# Side-chain swaps in a minibinder against a UPF0033 domain-containing protein

The target was a UPF0033 domain-containing protein from Betaproteobacteria.

Target sequence: MSEPHSDETLDVIGLNCPMPILRAKKALAAMEAGKILKVLATDKNAPDDFAAFCRQTGHQLLQVHNGEDGVMQMWVKHR

Starting binder sequence: PKKKKKKKKKKKKGKKKGLNIIKKILEEIIEALEKAMEAIYDIKRRIERDADGRDRRRAERIKRIFRKIMKILFREVQILEIIIEEIDEELA

Every structure and binding outcome here was predicted by computation, and none was measured.

## Candidate 1: p.Lys2Pro and p.Tyr41His

Both swaps lay in the binder's first helix, where Lys2 had no stable target contact and Tyr41 rested against the target's Leu15 and Met19. Predicted binding was about the same, so the starting sequence remained the working design.

His41 kept Met19 but lost Leu15, and Pro2 made no lasting contact. The smaller ring probably covered enough of this hydrophobic patch to stand in for tyrosine.

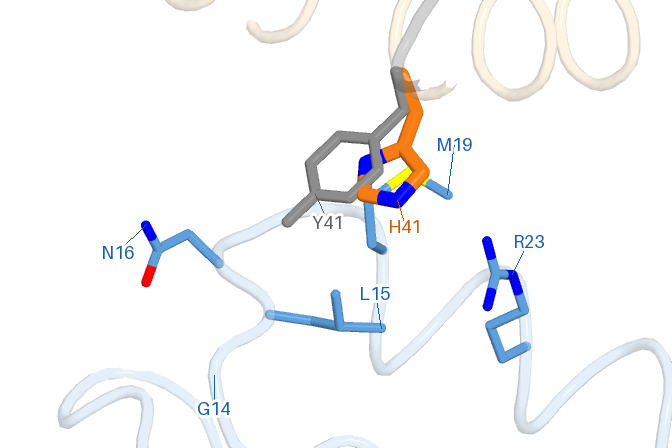
The p.Tyr41His swap, with the old side chain in gray, the new one in orange and target residues, including Leu15 and Met19, in blue. In every panel, a dashed line is a polar contact in that particular model; the text follows the consensus of the predictions, so the two can differ.

## Candidate 2: p.Glu81Leu

Glu81, in the binder's second helix, formed a salt bridge with the target's Lys25. With leucine there, the candidate was a poorer predicted binder and was dropped.

It could not be placed reliably on the target, so its contacts were unknown. A purely hydrophobic side chain may have been an unsuitable neighbor for the lysine's charged tip.

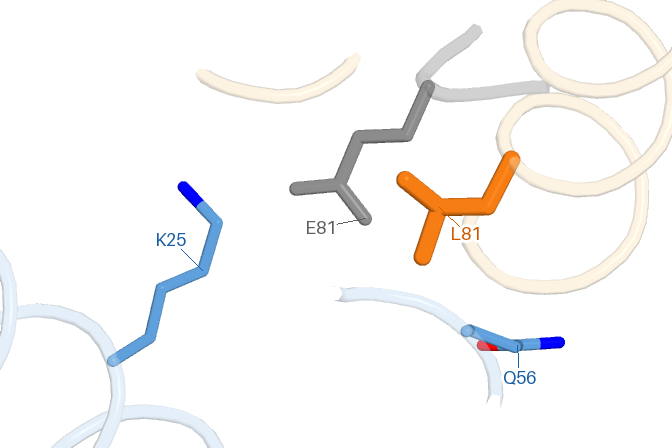
The p.Glu81Leu swap beside target Lys25 and Gln56.

## Candidate 3: p.Glu81Thr

The same binder glutamate, the partner of target Lys25, became threonine. The result was neither a better nor a poorer predicted binder, and the working design stood.

Thr81 only grazed Lys25, so this salt bridge appeared dispensable. Unlike leucine, threonine is small and can hydrogen-bond with water, which may explain why it was tolerated.

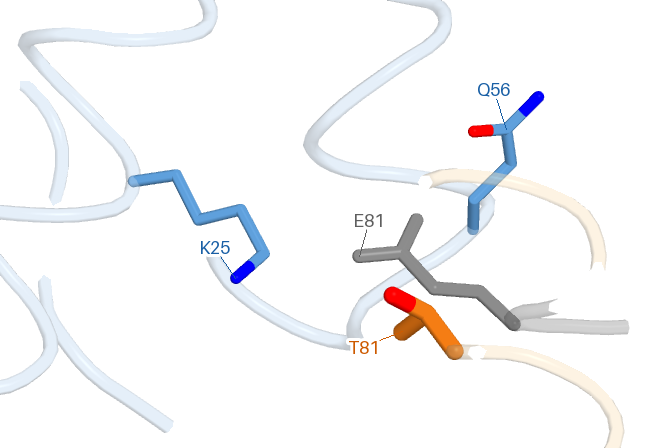
The p.Glu81Thr swap beside target Lys25 and Gln56.

## Candidate 4: p.Tyr41His and p.Glu60Arg

Histidine again replaced the binder tyrosine that touched target Leu15 and Met19, while arginine replaced Glu60, a second-helix residue outside the interface. This made a comparable predicted binder, and neither swap was kept.

His41 again touched only Met19, and Arg60 found no steady partner. The charge reversal was probably too far removed from the target to matter.

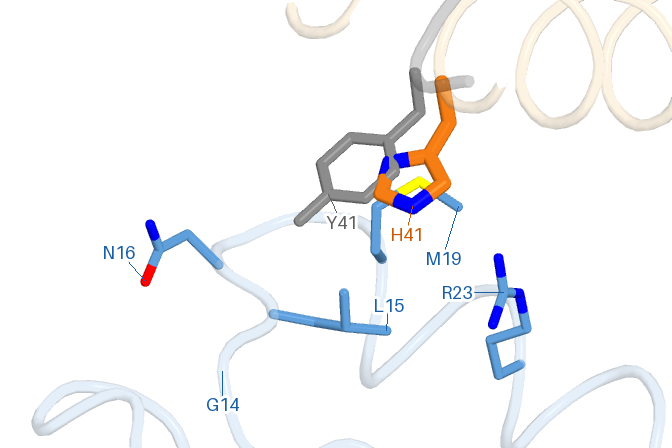
The p.Tyr41His swap among target Leu15, Asn16, Met19 and Arg23.

## Candidate 5: p.Glu38Gln and p.Glu81Ala

Glu38, in the binder's first helix, lay against target Leu22 and Arg23 and formed salt bridges with Arg23 and Lys26. Binder Glu81 paired with target Lys25. Replacing both gave a far poorer predicted binder, which was set aside.

No dependable bound arrangement emerged. Removing two negative charges plausibly spoiled the match to this basic surface, although neither swap was tested alone.

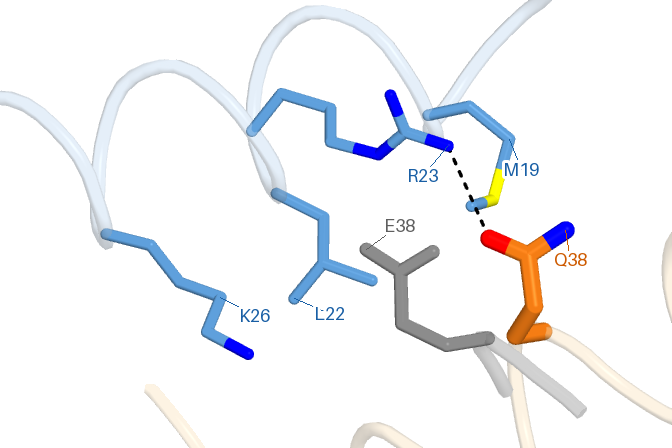
The p.Glu38Gln swap with target Met19, Leu22, Arg23 and Lys26.

## Candidate 6: p.Glu34Gln

On the binder's first helix, Glu34 touched target Leu22 and made a salt bridge with Lys25. The glutamine version was a poorer predicted binder, so glutamate stayed.

Gln34 still touched Leu22, but the bridge was gone, as was the one between binder Glu38 and target Lys26. Because glutamine has nearly the shape of glutamate, the comparison pointed to the negative charge as the useful feature.

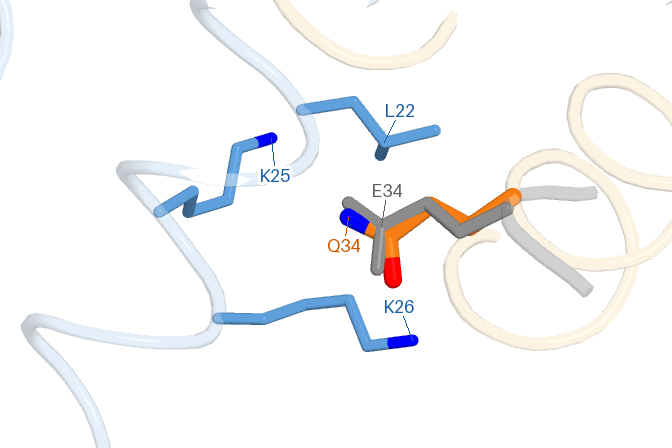
The p.Glu34Gln swap with target Leu22, Lys25 and Lys26.

## Candidate 7: p.Glu34Leu and p.Gln78Tyr

Leucine replaced binder Glu34, which contacted target Leu22 and Lys25, and tyrosine replaced second-helix Gln78, which only brushed target Gln56. The pair produced a much poorer predicted binder and was discarded.

The complex was too uncertain for contacts to be read. Losing the charge at position 34 was a likely contributor, as with glutamine, but the bulky tyrosine could have added to the cost.

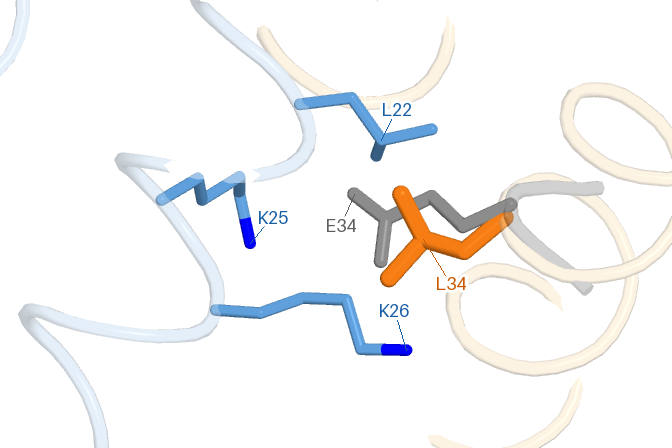
The p.Glu34Leu swap with target Leu22, Lys25 and Lys26.

## Candidate 8: p.Glu81Asp

This swap shortened binder Glu81, a salt-bridge partner of target Lys25, by one methylene group. The candidate was a better predicted binder and became the working design.

Asp81 retained the bridge. A shorter acid has less flexibility to give up on pairing, which may have helped. Together with the leucine and threonine results, this suggested that the site preferred a compact polar residue, ideally a charged one.

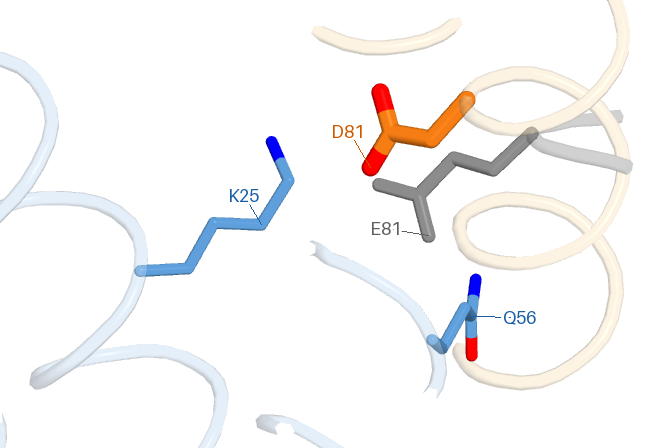
The p.Glu81Asp swap beside target Lys25 and Gln56.

## Candidate 9: p.Ile30Asp and p.Gln78Tyr

In the new working design, first-helix Ile30 made glancing contact with target Lys25, and binder Gln78 hydrogen-bonded to target Gln56. Swapping both yielded a far poorer predicted binder, which was not retained.

Asp30 still only skimmed Lys25, while Tyr78 lay against target Thr57, His59 and Arg79. The binder shifted, bringing its Met37 and Tyr41 onto target Pro18 and pulling its Glu38 away from target Leu22 and Arg23. Making room for the large ring may have displaced the first helix, though the aspartate's share was unknown.

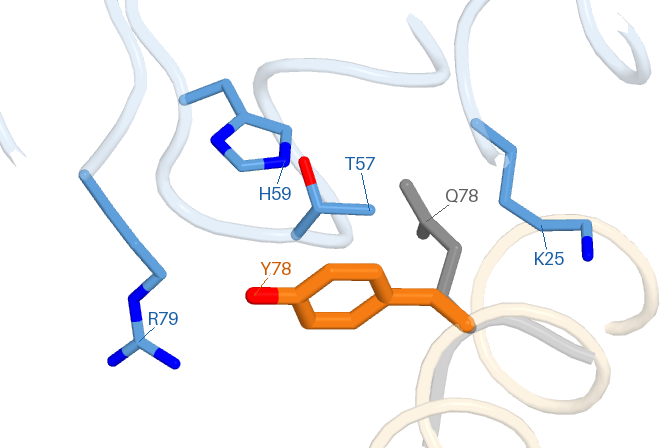
The p.Gln78Tyr swap near target Thr57, His59 and Arg79, with the old binder laid onto the new pose.

## Candidate 10: p.Glu34Tyr and p.Tyr41Gln

Binder Glu34 now touched target Leu22 and Lys26 and bridged to Lys25. Binder Tyr41 covered target Leu15 and Met19 and hydrogen-bonded to the backbone of Asn16. A poorer predicted binder resulted, and the working design was unchanged.

Both new residues kept the old packing partners, but Tyr34 offered Lys25 only a hydrogen bond, and Gln41 lost the bond to Asn16. Binder Glu38 also stopped resting on target Leu22 and Arg23. Trading a charge pair for a neutral bond was one plausible cost.

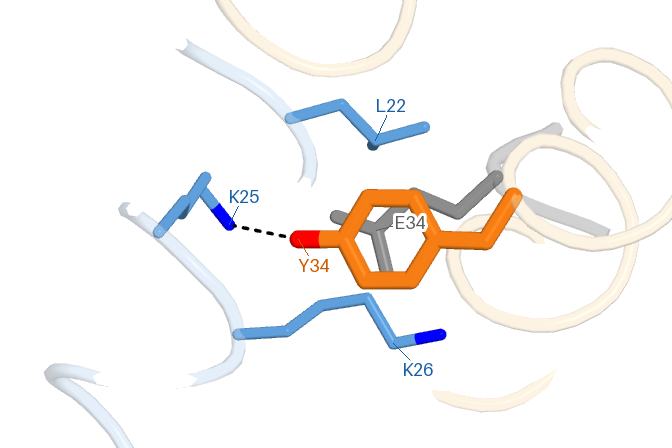
The p.Glu34Tyr swap with target Leu22, Lys25 and Lys26.

## Candidate 11: p.Glu34Asp and p.Phe74Val

Two binder side chains were shortened: Glu34, which met target Leu22, Lys25 and Lys26, and second-helix Phe74, which sat on target Pro18 and Ile21. This was a much poorer predicted binder and went no further.

Asp34 preserved the salt bridge and Leu22 contact but lost Lys26, and Val74 reached only Pro18. Packing between binder Glu38 and target Arg23 also disappeared. Valine probably left hydrophobic space unfilled, but its effect could not be separated from that of the shorter acid.

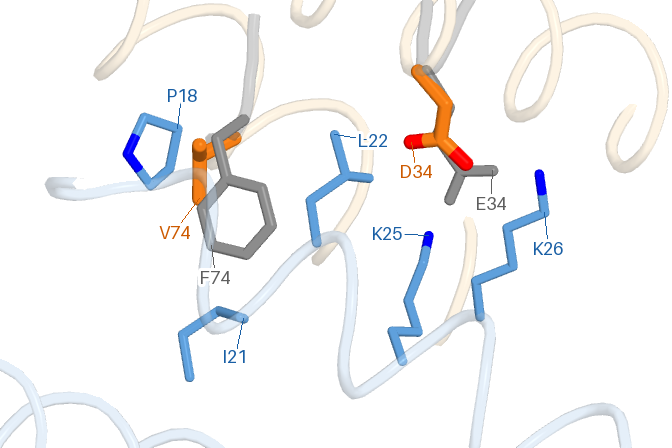
The p.Glu34Asp and p.Phe74Val swaps with target Pro18, Ile21, Leu22, Lys25 and Lys26.

## Candidate 12: p.Glu85Tyr and p.Glu86Arg

Near the end of the binder's second helix, Glu85 formed a salt bridge with target Arg79, while Glu86 had no regular target partner. The double swap made a far better predicted binder, and both changes entered the working design.

Tyr85 lay across target Thr57, Gly58 and Arg79, while Arg86 stayed out of contact. Binder Asp88 took over the bridge to Arg79, and binder Asp81 gained contact with Thr57. In the first helix, Met37 moved from target Leu22 to Pro18, Glu38 lost its packing against target Arg23, and Tyr41 lost its bond to target Asn16.

A flat ring can cover the backbone exposed at a glycine, so the pair may have added buried surface while leaving Arg79 paired. Arg86 might also have eased repulsion along this acidic helix, and neither swap could be credited alone.

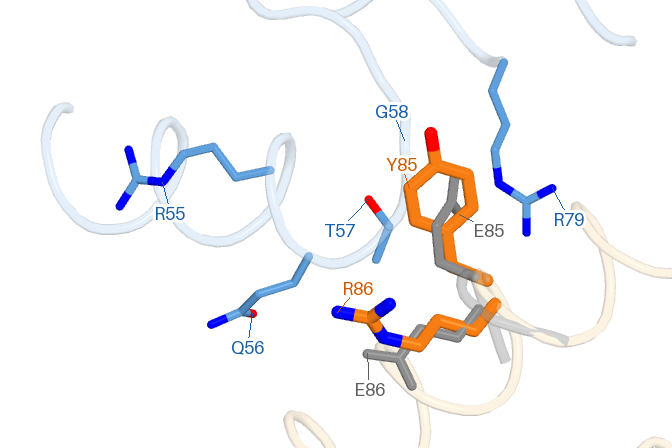
The p.Glu85Tyr and p.Glu86Arg swaps near target Thr57, Gly58 and Arg79, with the old binder laid onto the new pose.

## Candidate 13: p.Lys71Met

Lys71, in the binder's second helix, had no persistent contact with the target. Methionine there gave a far poorer predicted binder, so lysine was retained.

Met71 reached target Cys17 and Pro18, while binder Met37 moved from Pro18 back to Leu22. Binder Glu38 and Gln78 lost their packing against target Leu22 and Gln56, respectively. The new methionine may have competed for Pro18 and unsettled the fit, although other contacts were gained and the size of the drop was not fully explained.

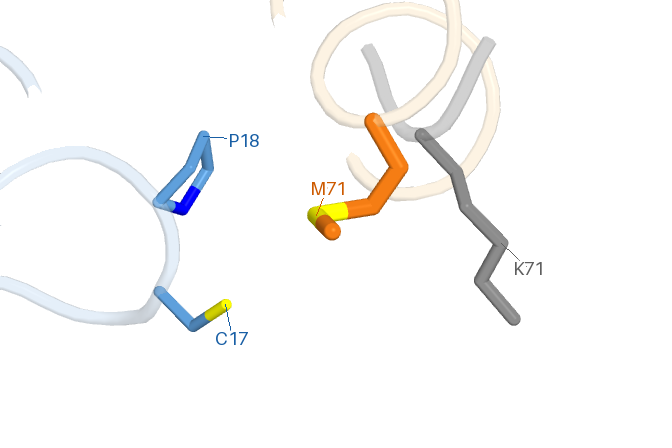
The p.Lys71Met swap beside target Cys17 and Pro18.

## Candidate 14: p.Lys8Arg

Lys8 sat in the binder's lysine-rich opening stretch, clear of the target. With arginine, the candidate was an essentially equivalent predicted binder, and the swap was not adopted.

Arg8 made no contact either. Exchanging one positive side chain for another away from the interface presumably changed little.

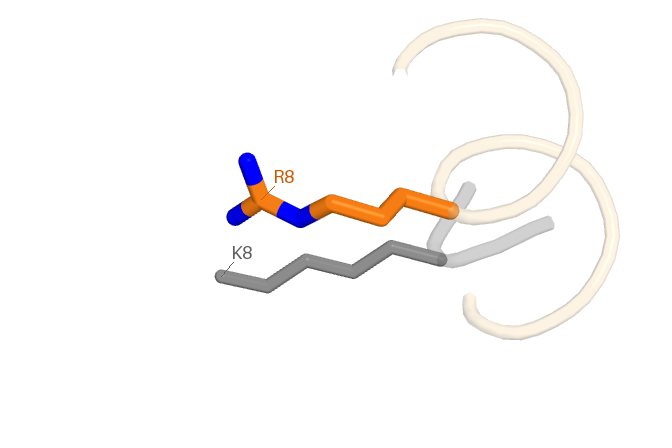
The p.Lys8Arg swap, with no target residue close enough to be drawn.

## Candidate 15: p.Lys7Arg and p.Asp88Glu

Binder Lys7 lay outside the interface, whereas Asp88, late in the second helix, paired with target Arg79. These two conservative swaps gave a much poorer predicted binder and were left behind.

Arg7 had no target partner, and Glu88 kept the bridge. However, binder Gln78 and Asp81 no longer rested on target Gln56 and Thr57, and binder Met37 left target Pro18 for Leu22. The longer acid may have held its bridge at the expense of nearby packing, though it was not tested separately.

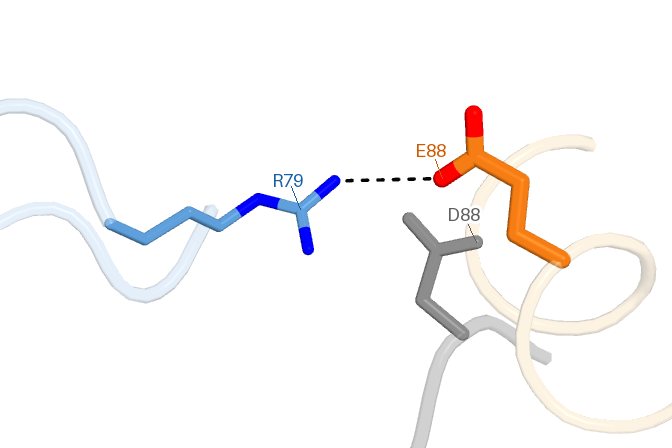
The p.Asp88Glu swap beside target Arg79.

## Candidate 16: p.Tyr41Leu and p.Tyr85Asn

Binder Tyr41 covered target Leu15 and Met19, and binder Tyr85 covered target Thr57, Gly58 and Arg79. Without the two rings, the candidate was a far poorer predicted binder, so both tyrosines stayed.

Leu41 touched only Met19, Asn85 made no stable contact, and binder Glu38, Gln78 and Asp81 each lost packing. Since histidine at position 41 had given up Leu15 without evident cost, suspicion fell more on position 85, though leucine might also have contributed.

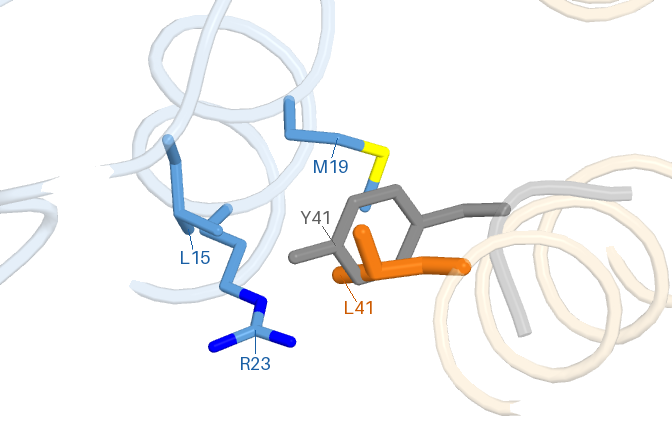
The p.Tyr41Leu swap with target Leu15, Met19 and Arg23.

## Candidate 17: p.Glu34Tyr and p.Ile82Thr

Binder Glu34 touched target Leu22 and paired with Lys25, while second-helix Ile82 leaned on target Gln56. The outcome was a much poorer predicted binder, and the working design held.

Tyr34 lay against target Leu22 and Lys26 with no bond to Lys25, and Thr82 scarcely reached Gln56. The missing charge and the thinner packing could both have mattered.

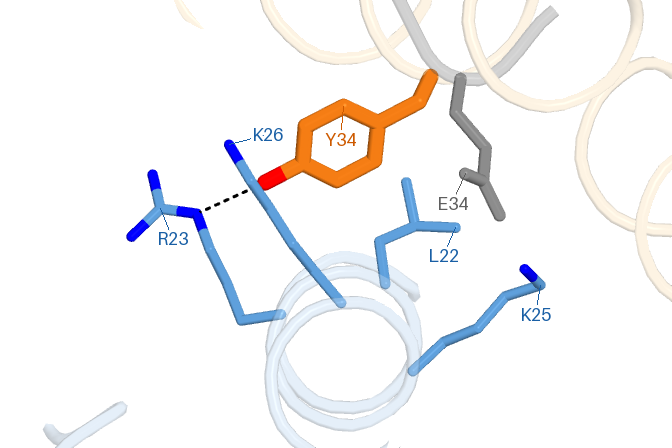
The p.Glu34Tyr swap with target Leu22, Arg23, Lys25 and Lys26.

## Candidate 18: p.Met37His and p.Asp81Glu

Binder Met37 rested on target Pro18, and binder Asp81 bridged to target Lys25 while touching Thr57. This candidate proved a far poorer predicted binder and was rejected.

The prediction settled on no trustworthy complex. Glutamate reversed an earlier favorable swap, and histidine put a rigid polar ring where a flexible nonpolar chain had been, so either or both may have been responsible.

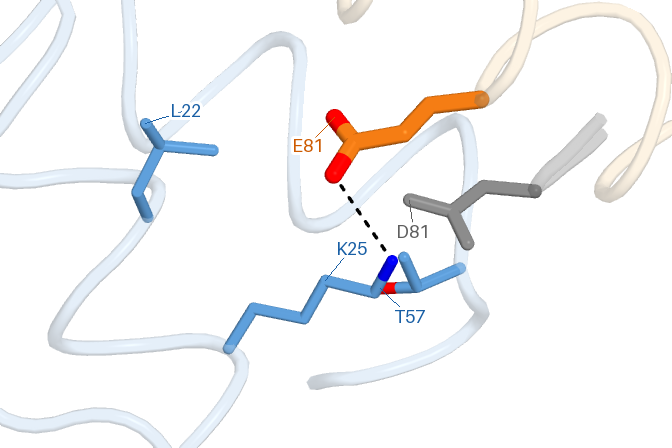
The p.Asp81Glu swap with target Leu22, Lys25 and Thr57.

## The final design: p.Glu81Asp, p.Glu85Tyr and p.Glu86Arg

Candidate 12, which carried the aspartate from candidate 8, was the best overall. It was a far better predicted binder than the start, with a confidently modelled interface.

Final sequence: PKKKKKKKKKKKKGKKKGLNIIKKILEEIIEALEKAMEAIYDIKRRIERDADGRDRRRAERIKRIFRKIMKILFREVQILDIIIYRIDEELA

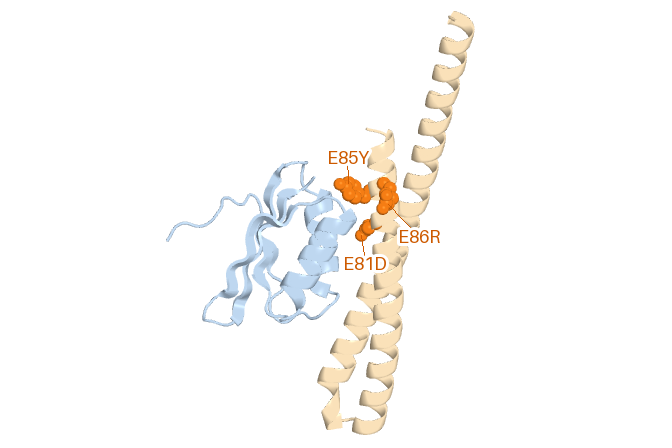
The final complex, with the target in pale blue, the binder in pale orange and the side chains that differ from the start as orange spheres.

## What this target wanted from a binder

The predictions favored acidic binder residues facing the target's basic ones: Glu34 and Asp81 at Lys25, Glu38 at Arg23, and Asp88 at Arg79. Single swaps gave the clearest evidence, supporting a negative charge at position 34 and a short acid at position 81.

They also favored nonpolar cover for the target's hydrophobic patch. Binder Met37, Met70 and Phe74 gathered around target Pro18, with Phe74 reaching Ile21. Binder Tyr41 covered target Leu15 and Met19, though histidine was tolerated in its place. Further along the second helix, Val77 met target Lys25, Gln78 and Ile82 met target Gln56, and the aromatic Tyr85, introduced together with Arg86, spanned target Thr57, Gly58 and Arg79.

The predictions argued against neutral residues at binder position 34, leucine at 81 and methionine at 71. Paired swaps cautioned, less directly, against shrinking positions 74, 82 or 85, enlarging 78 or 88, neutralizing 38, or putting histidine at 37. Neither an added contact nor a preserved salt bridge guaranteed good predicted binding, so each side chain had to be judged by its effect on the whole interface.